Mutations in a minibinder against an ArnR1-like winged helix-turn-helix protein

Target, from a Candidatus Lokiarchaeota archaeon: MSNNSGTNFFKLFRRRGFSETLEILAECPNFELQQSLFFKRLTNSNSYPNIFFRVKSDLLKHNLIAYKLDKENNKVIYLTEKGVKIWNRINEIEKLL

Starting binder, 73 residues: DDEEALYIFALIIFEMLKELGINNKEDILEFAIGYLKDNYDDDDDGGSNSDFYKLQKKLSKILEKIIKKKLNQ

In silico complex, binder last:
Amino acid sequence: MSNNSGTNFFKLFRRRGFSETLEILAECPNFELQQSLFFKRLTNSNSYPNIFFRVKSDLLKHNLIAYKLDKENNKVIYLTEKGVKIWNRINEIEKLL
Amino acid sequence: DDEEALYIFALIIFEMLKELGINNKEDILEFAIGYLKDNYDDDDDGGSNSDFYKLQKKLSKILEKIIKKKLNQ
């Protein structure tokens, strides 16, 4: 299967929804948040849910986020271990720049 | 100090892209250059293509060293 290159990830990386999603989840205990609350956080940061929907499939494809159900069967978004590592690398870069 | 920062930047980019399964030099360099271009355009009205070209050349050499070193491990 043809893997698209770092160019495709760079396009994802530059999208507002990428950084906003990772930032919101990284601030949460266990790096997870119920999806309805996640959208409330986006709205409170003057962001629209569309910025997440534009990046959702790519975030899942790269295994940076995932979904699970809580005990009330609500969808919960969380950063995977890989997502946490990528977010930490981004923060290291931002400290340099 | 600027060379040390560029080396650390290149290393972080290499490790991040490796986590994503991106291991070839050309893609890693393109990503790193794109990252730096975005920061240059935001912060530097007087930036010169010649100065950026020098930075790009340094970055390419650093990435070659990192990739060779990591392949020997």

The site lay mainly on two helical stretches of the target, one carrying Phe9, Phe10, Phe13 and Arg14, the other running from Lys82 to the chain's end at Leu97. The binder faced it with its first two helices. All structures and binding effects here were model predictions, and experiments might show otherwise. Each mutant was made from the current lead, initially the starting design, and compared with it. Mutated positions always refer to the binder.

The first mutant changed leucine 17 to lysine, in helix 1, where the leucine rested against target Phe9. The predicted effect on binding was strongly unfavorable. The mutant could not be placed reliably on the target, probably because a charge was poorly tolerated against that aromatic ring.

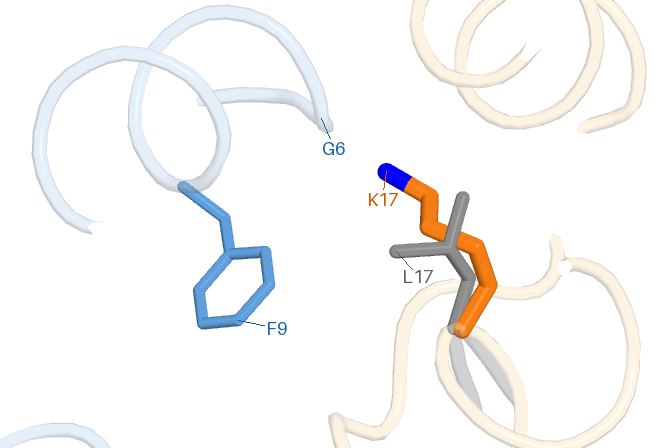
Leucine 17 to lysine, overlaid on the earlier pose near target Gly6 and Phe9, with the old side chain gray, the new one orange and target residues blue. Throughout, dashed lines are the polar contacts of just the one model drawn; the text counts only contacts that most of the models share.

Isoleucine 8 to valine was paired with tyrosine 35 to histidine. Ile8 touched target Leu96, while Tyr35, in helix 2, lay against target Phe13, Ile93 and Leu97 and hydrogen-bonded to Glu94. The pair was predicted to bind far worse than the current lead. No dependable pose emerged. Both replacements offered less nonpolar surface, and either could have been responsible.

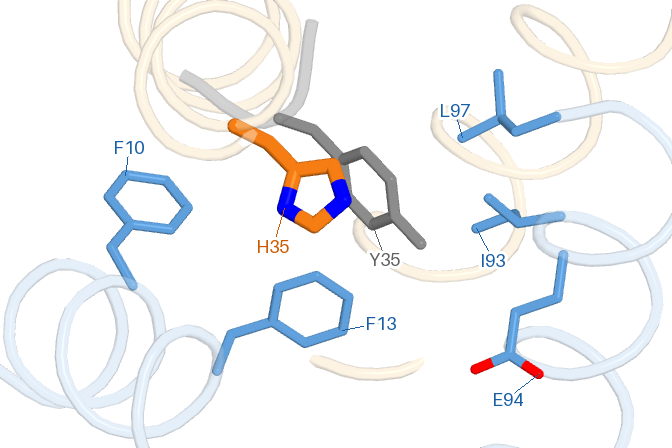
Tyrosine 35 to histidine, with target Phe13, Ile93, Glu94 and Leu97.

Methionine 16 to leucine came with leucine 20 to arginine. In helix 1, Met16 contacted target Ile86 and Arg89, and Leu20 contacted target Phe9 and Ile86. Modelled binding appeared greatly diminished, and the pose was uncertain. Arginine plausibly brought charge into a hydrophobic patch near target Lys82, though its effect could not be separated from that at position 16.

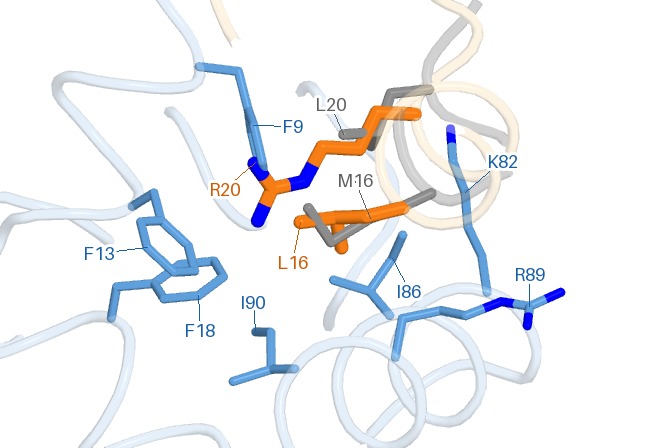
Methionine 16 to leucine and leucine 20 to arginine, overlaid on the earlier pose near target Phe9, Lys82, Ile86 and Arg89.

Another mutant combined isoleucine 13 to methionine with asparagine 39 to aspartate. Ile13 sat against target Ile93, and Asn39 grazed target Leu97. The computed effect on binding was unfavorable, with no trustworthy pose. A more flexible chain at 13 or a charge beside the target's leucine could have explained it.

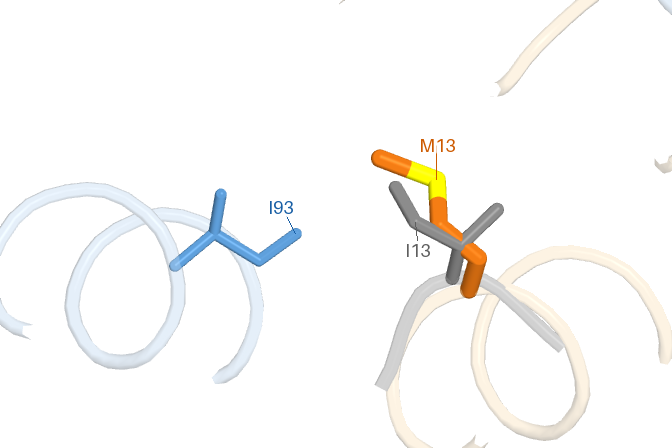
Isoleucine 13 to methionine, with target Ile93.

Phenylalanine 31 to tyrosine altered a helix 2 ring nestled among target Phe9, Phe10 and Phe13. The target was expected to be bound far worse than by the current lead. The model found no convincing placement. Only a hydroxyl had been added, suggesting that this aromatic cluster lacked room or a hydrogen-bond partner for it.

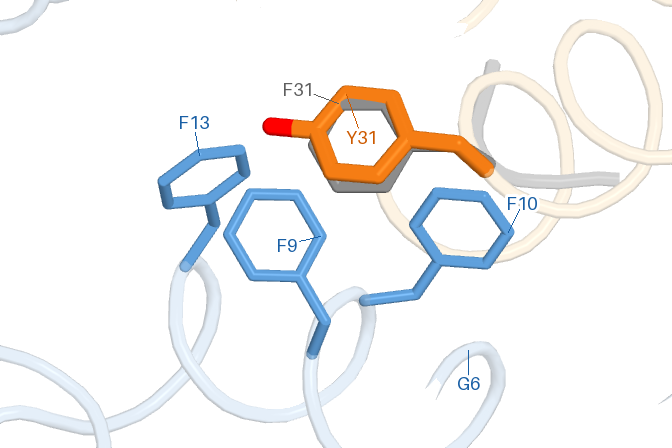
Phenylalanine 31 to tyrosine, with target Phe9, Phe10 and Phe13.

Leucine 20 to glutamate was made together with glutamate 30 to leucine. Leu20 bridged target Phe9 and Ile86, and Glu30 hydrogen-bonded to target Thr7. Predicted binding appeared sharply reduced, without a reliable pose. A carboxylate between hydrophobic side chains was a likely cause, although position 30 may have contributed.

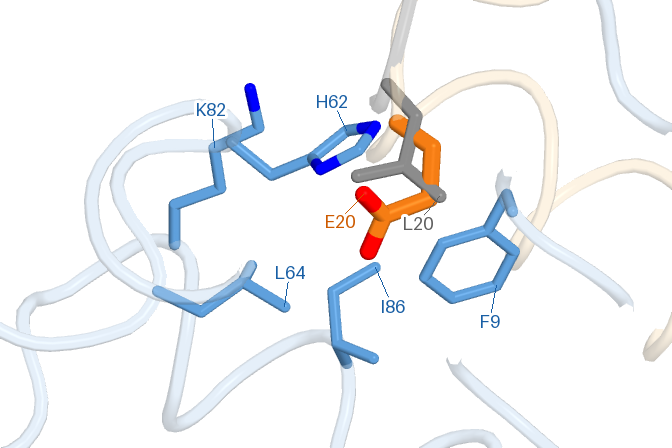
Leucine 20 to glutamate, overlaid on the earlier pose near target Phe9, Lys82 and Ile86.

Leucine 20 to alanine, made alone, shortened that same contact with target Phe9 and Ile86. Its modelled effect on binding was strongly unfavorable, and the pose was again unresolved. Since alanine added no charge, the simplest reading of all the position 20 mutants was that the site needed leucine's nonpolar bulk.

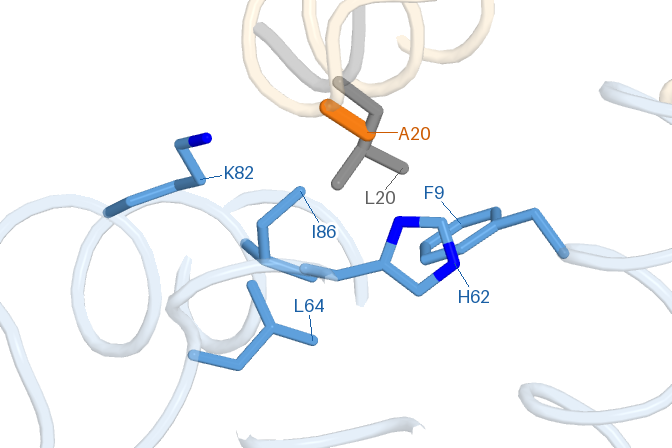
Leucine 20 to alanine, with target Phe9 and Ile86.

Phenylalanine 9 to leucine accompanied aspartate 38 to phenylalanine. The binder's Phe9 touched target Ile93, and Asp38 formed a salt bridge with target Arg14. This mutant was predicted to bind worse than the current lead. Its placement was uncertain, and the smaller side chain at 9 could not be told apart from the ring replacing a charge at 38 as the cause.

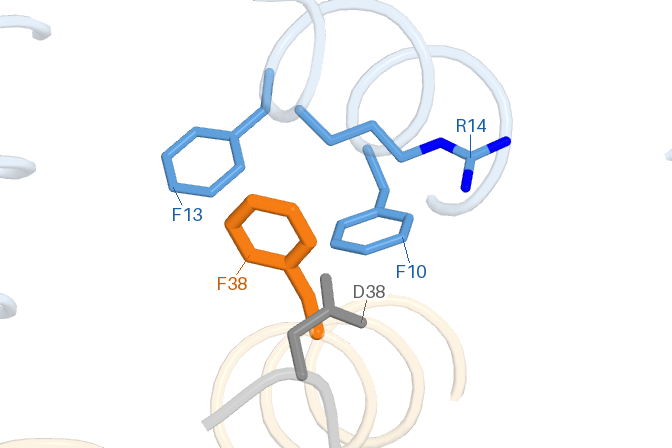
Aspartate 38 to phenylalanine, with target Phe10, Phe13 and Arg14.

Glutamate 30 to alanine was combined with aspartate 42 to arginine, both in helix 2. Glu30 hydrogen-bonded to target Thr7, while Asp42 had no stable contact. Modelled binding appeared enhanced, and this mutant became the current lead. Ala30 made no lasting contact, and Arg42 just reached target Glu94. The binder's Phe9 and Asn39 settled against target Leu97, while its Glu15 eased away from target Arg89. A positive charge near Glu94 may have helped, but neither mutation was tested alone.

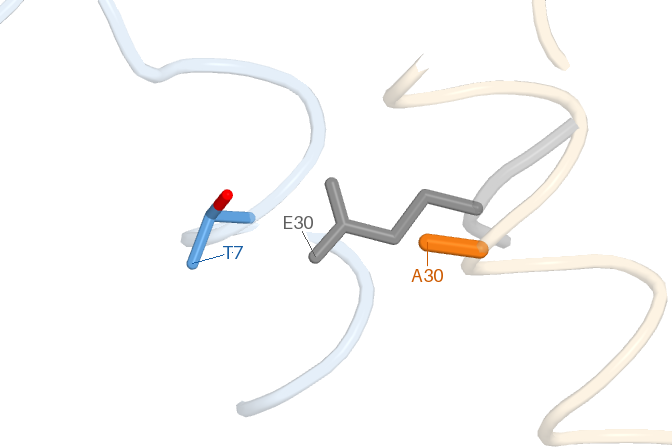
Glutamate 30 to alanine, with target Thr7.

Asparagine 39 to leucine replaced a polar side chain that now lay against target Leu97. The predicted effect on binding was favorable, and the mutation was carried forward. Leu39 kept that contact, though the binder's Tyr35 lost its own with Leu97. A hydrocarbon probably suited the target's leucine better than an amide did.

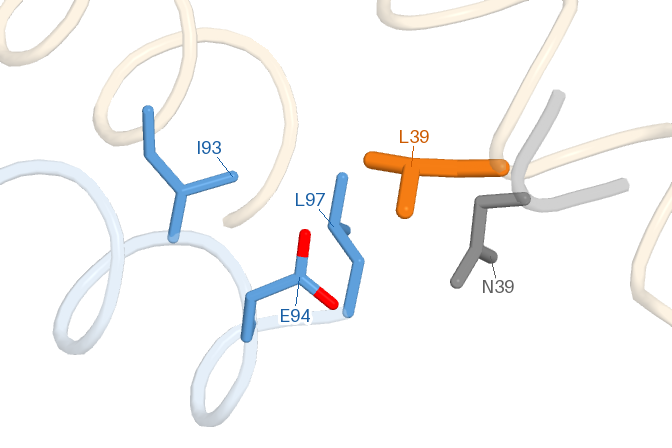
Asparagine 39 to leucine, with target Ile93, Glu94 and Leu97.

Glutamate 15 to glycine removed a helix 1 side chain that brushed target Arg89. The target was expected to be bound worse than by the current lead. Gly15 had no consistent contact. Losing a negative charge near the arginine may have mattered, as may glycine's tendency to loosen helices.

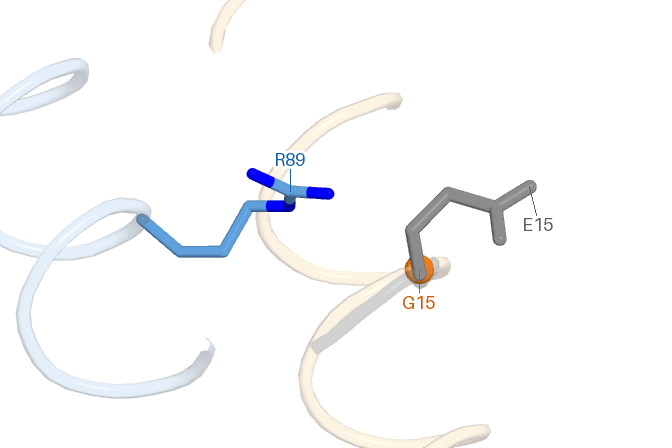
Glutamate 15 to glycine, with target Arg89.

Glutamate 15 to valine put a branched, nonpolar group in place of the same light contact with target Arg89. Computed binding appeared diminished. Val15 still grazed the arginine, so contact alone did not explain the result. Like glycine, valine lacked the charge and was a poorer helix former than glutamate.

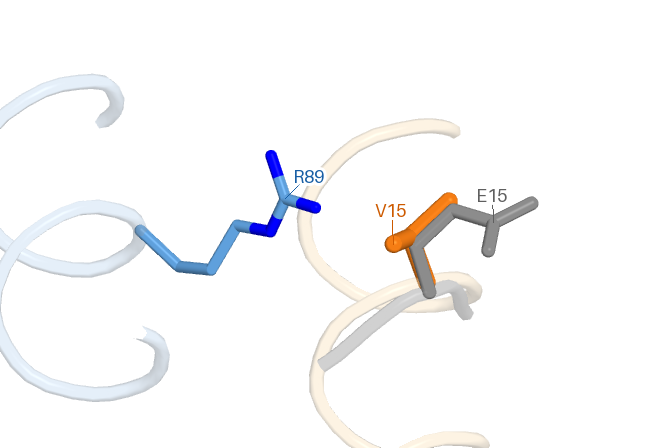
Glutamate 15 to valine, with target Arg89.

Isoleucine 8 to lysine changed a helix 1 residue resting on target Leu96. The predicted effect on binding was roughly null, and the current lead stayed. Lys8 preserved the contact, presumably through its methylene groups, with the amine free to face solvent.

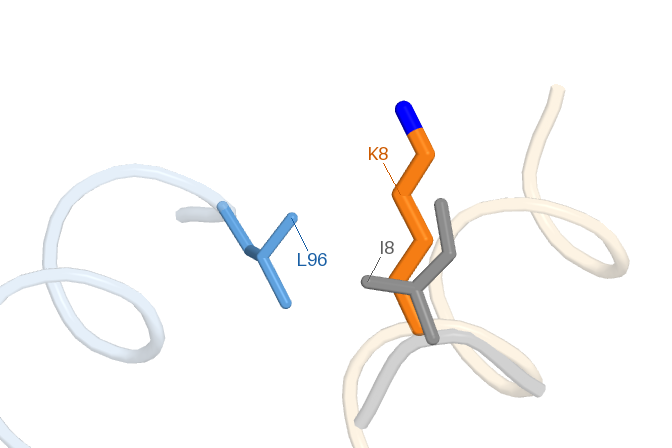
Isoleucine 8 to lysine, with target Leu96.

Alanine 5 to phenylalanine enlarged a residue early in helix 1 that had only skimmed target Leu96. The mutant was predicted to bind better than the current lead, and replaced it. Phe5 lay against both Leu96 and Leu97 of the target. Covering these leucines apparently outweighed the loss of the hydrogen bond from binder Tyr35 to target Glu94.

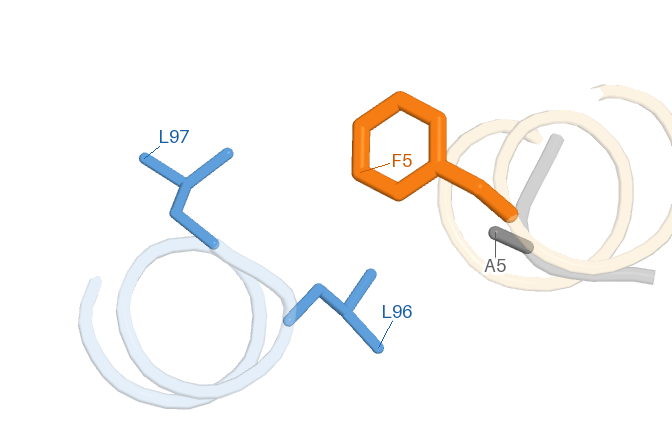
Alanine 5 to phenylalanine, with target Leu96 and Leu97.

Glycine 34 to glutamine added a side chain where helix 2 made marginal contact with target Phe10. Modelled binding appeared essentially unaffected, and the mutation was not kept. Gln34 met Phe10 more fully, but binder Leu17 lost contact with target Phe9, so the changes may have cancelled.

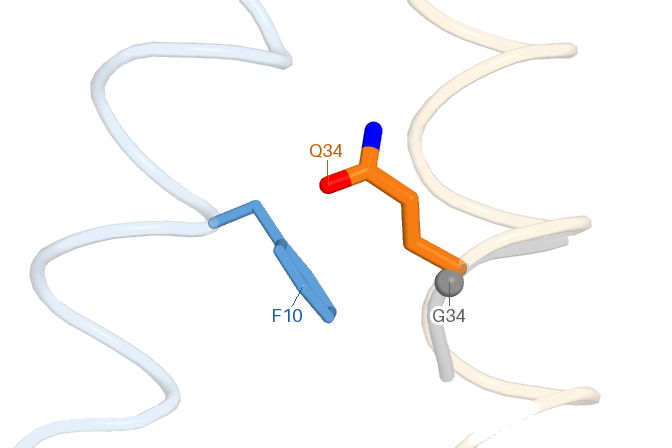
Glycine 34 to glutamine, with target Phe10.

Isoleucine 13 to leucine moved the branch point of a side chain touching target Ile93. The computed effect on binding was unfavorable. Leu13 still touched Ile93, while binder Leu17 slipped off target Phe9. That slip had also occurred in the neutral Gln34 mutant, so it was not a full explanation. Isoleucine's shape may simply have fitted better.

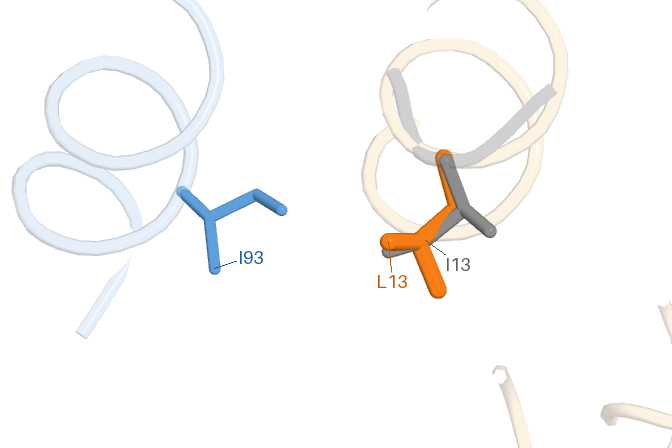
Isoleucine 13 to leucine, with target Ile93.

Aspartate 38 to methionine replaced the salt-bridge partner of target Arg14. The target was expected to be bound about as well as by the current lead, which was retained. Met38 lay along target Phe10, Phe13 and Arg14, suggesting that nonpolar contact made up for the ion pair.

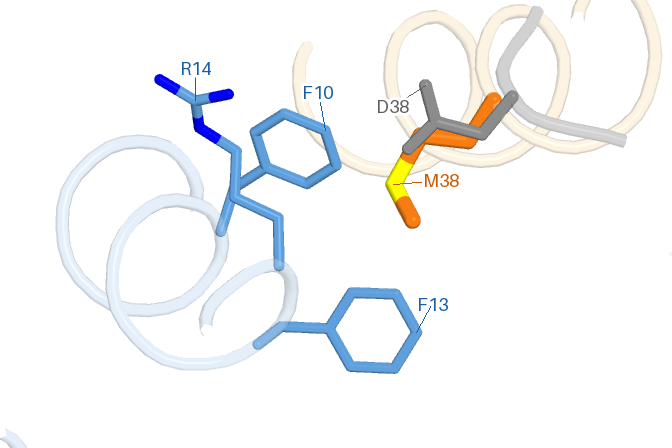
Aspartate 38 to methionine, with target Phe10, Phe13 and Arg14.

Phenylalanine 5 to isoleucine exchanged the ring spanning target Leu96 and Leu97 for a branched chain. Predicted binding appeared diminished. Ile5 reached only Leu96, and binder Leu17 lost target Phe9. As with the original alanine, the side chain was probably too short to cover both leucines.

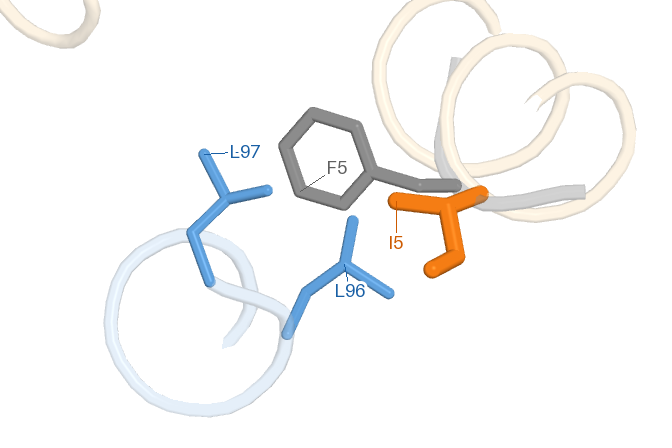
Phenylalanine 5 to isoleucine, with target Leu96 and Leu97.

The best design overall carried alanine 5 to phenylalanine, glutamate 30 to alanine, asparagine 39 to leucine and aspartate 42 to arginine. It was predicted to bind far better than the start, with a confidently modelled interface in which Arg42 formed a salt bridge to target Glu94.

Final binder: DDEEFLYIFALIIFEMLKELGINNKEDILAFAIGYLKDLYDRDDDGGSNSDFYKLQKKLSKILEKIIKKKLNQ

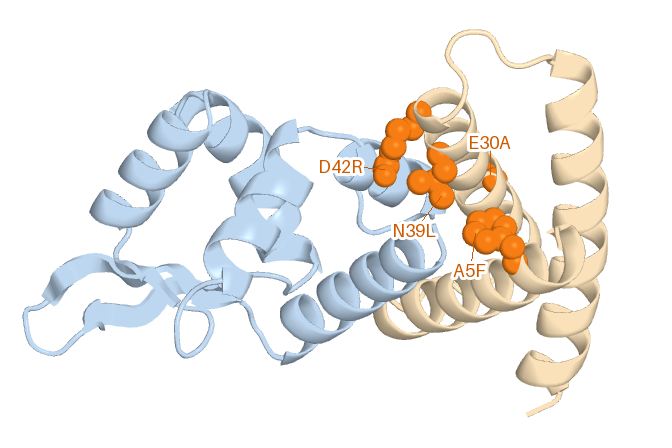
The whole final complex, with the target pale blue, the binder pale orange and side chains that differ from the start as orange spheres.

For this target, the predictions favored a closely fitted hydrophobic core: binder Phe31 among the target's phenylalanines, Leu17 and Leu20 against target Phe9 and, for Leu20, Ile86, and Ile13 against target Ile93. The binder's Phe9, Ile12, Met16 and Tyr35 completed that surface, though none was tested alone. The target's terminal leucines were best served by a large aromatic at binder position 5 and a leucine at 39.

Around the core, the favored design placed Glu15, Glu19, Asp38 and Arg42 near the oppositely charged target residues Arg89, Lys85, Arg14 and Glu94, respectively. Binder positions 8, 34 and 38 each tolerated a substitution without predicted gain. The predictions argued against lysine at 17, a small or charged residue at 20, a hydroxyl on the ring at 31, leucine at 13, glycine or valine at 15, and a shorter side chain at 5.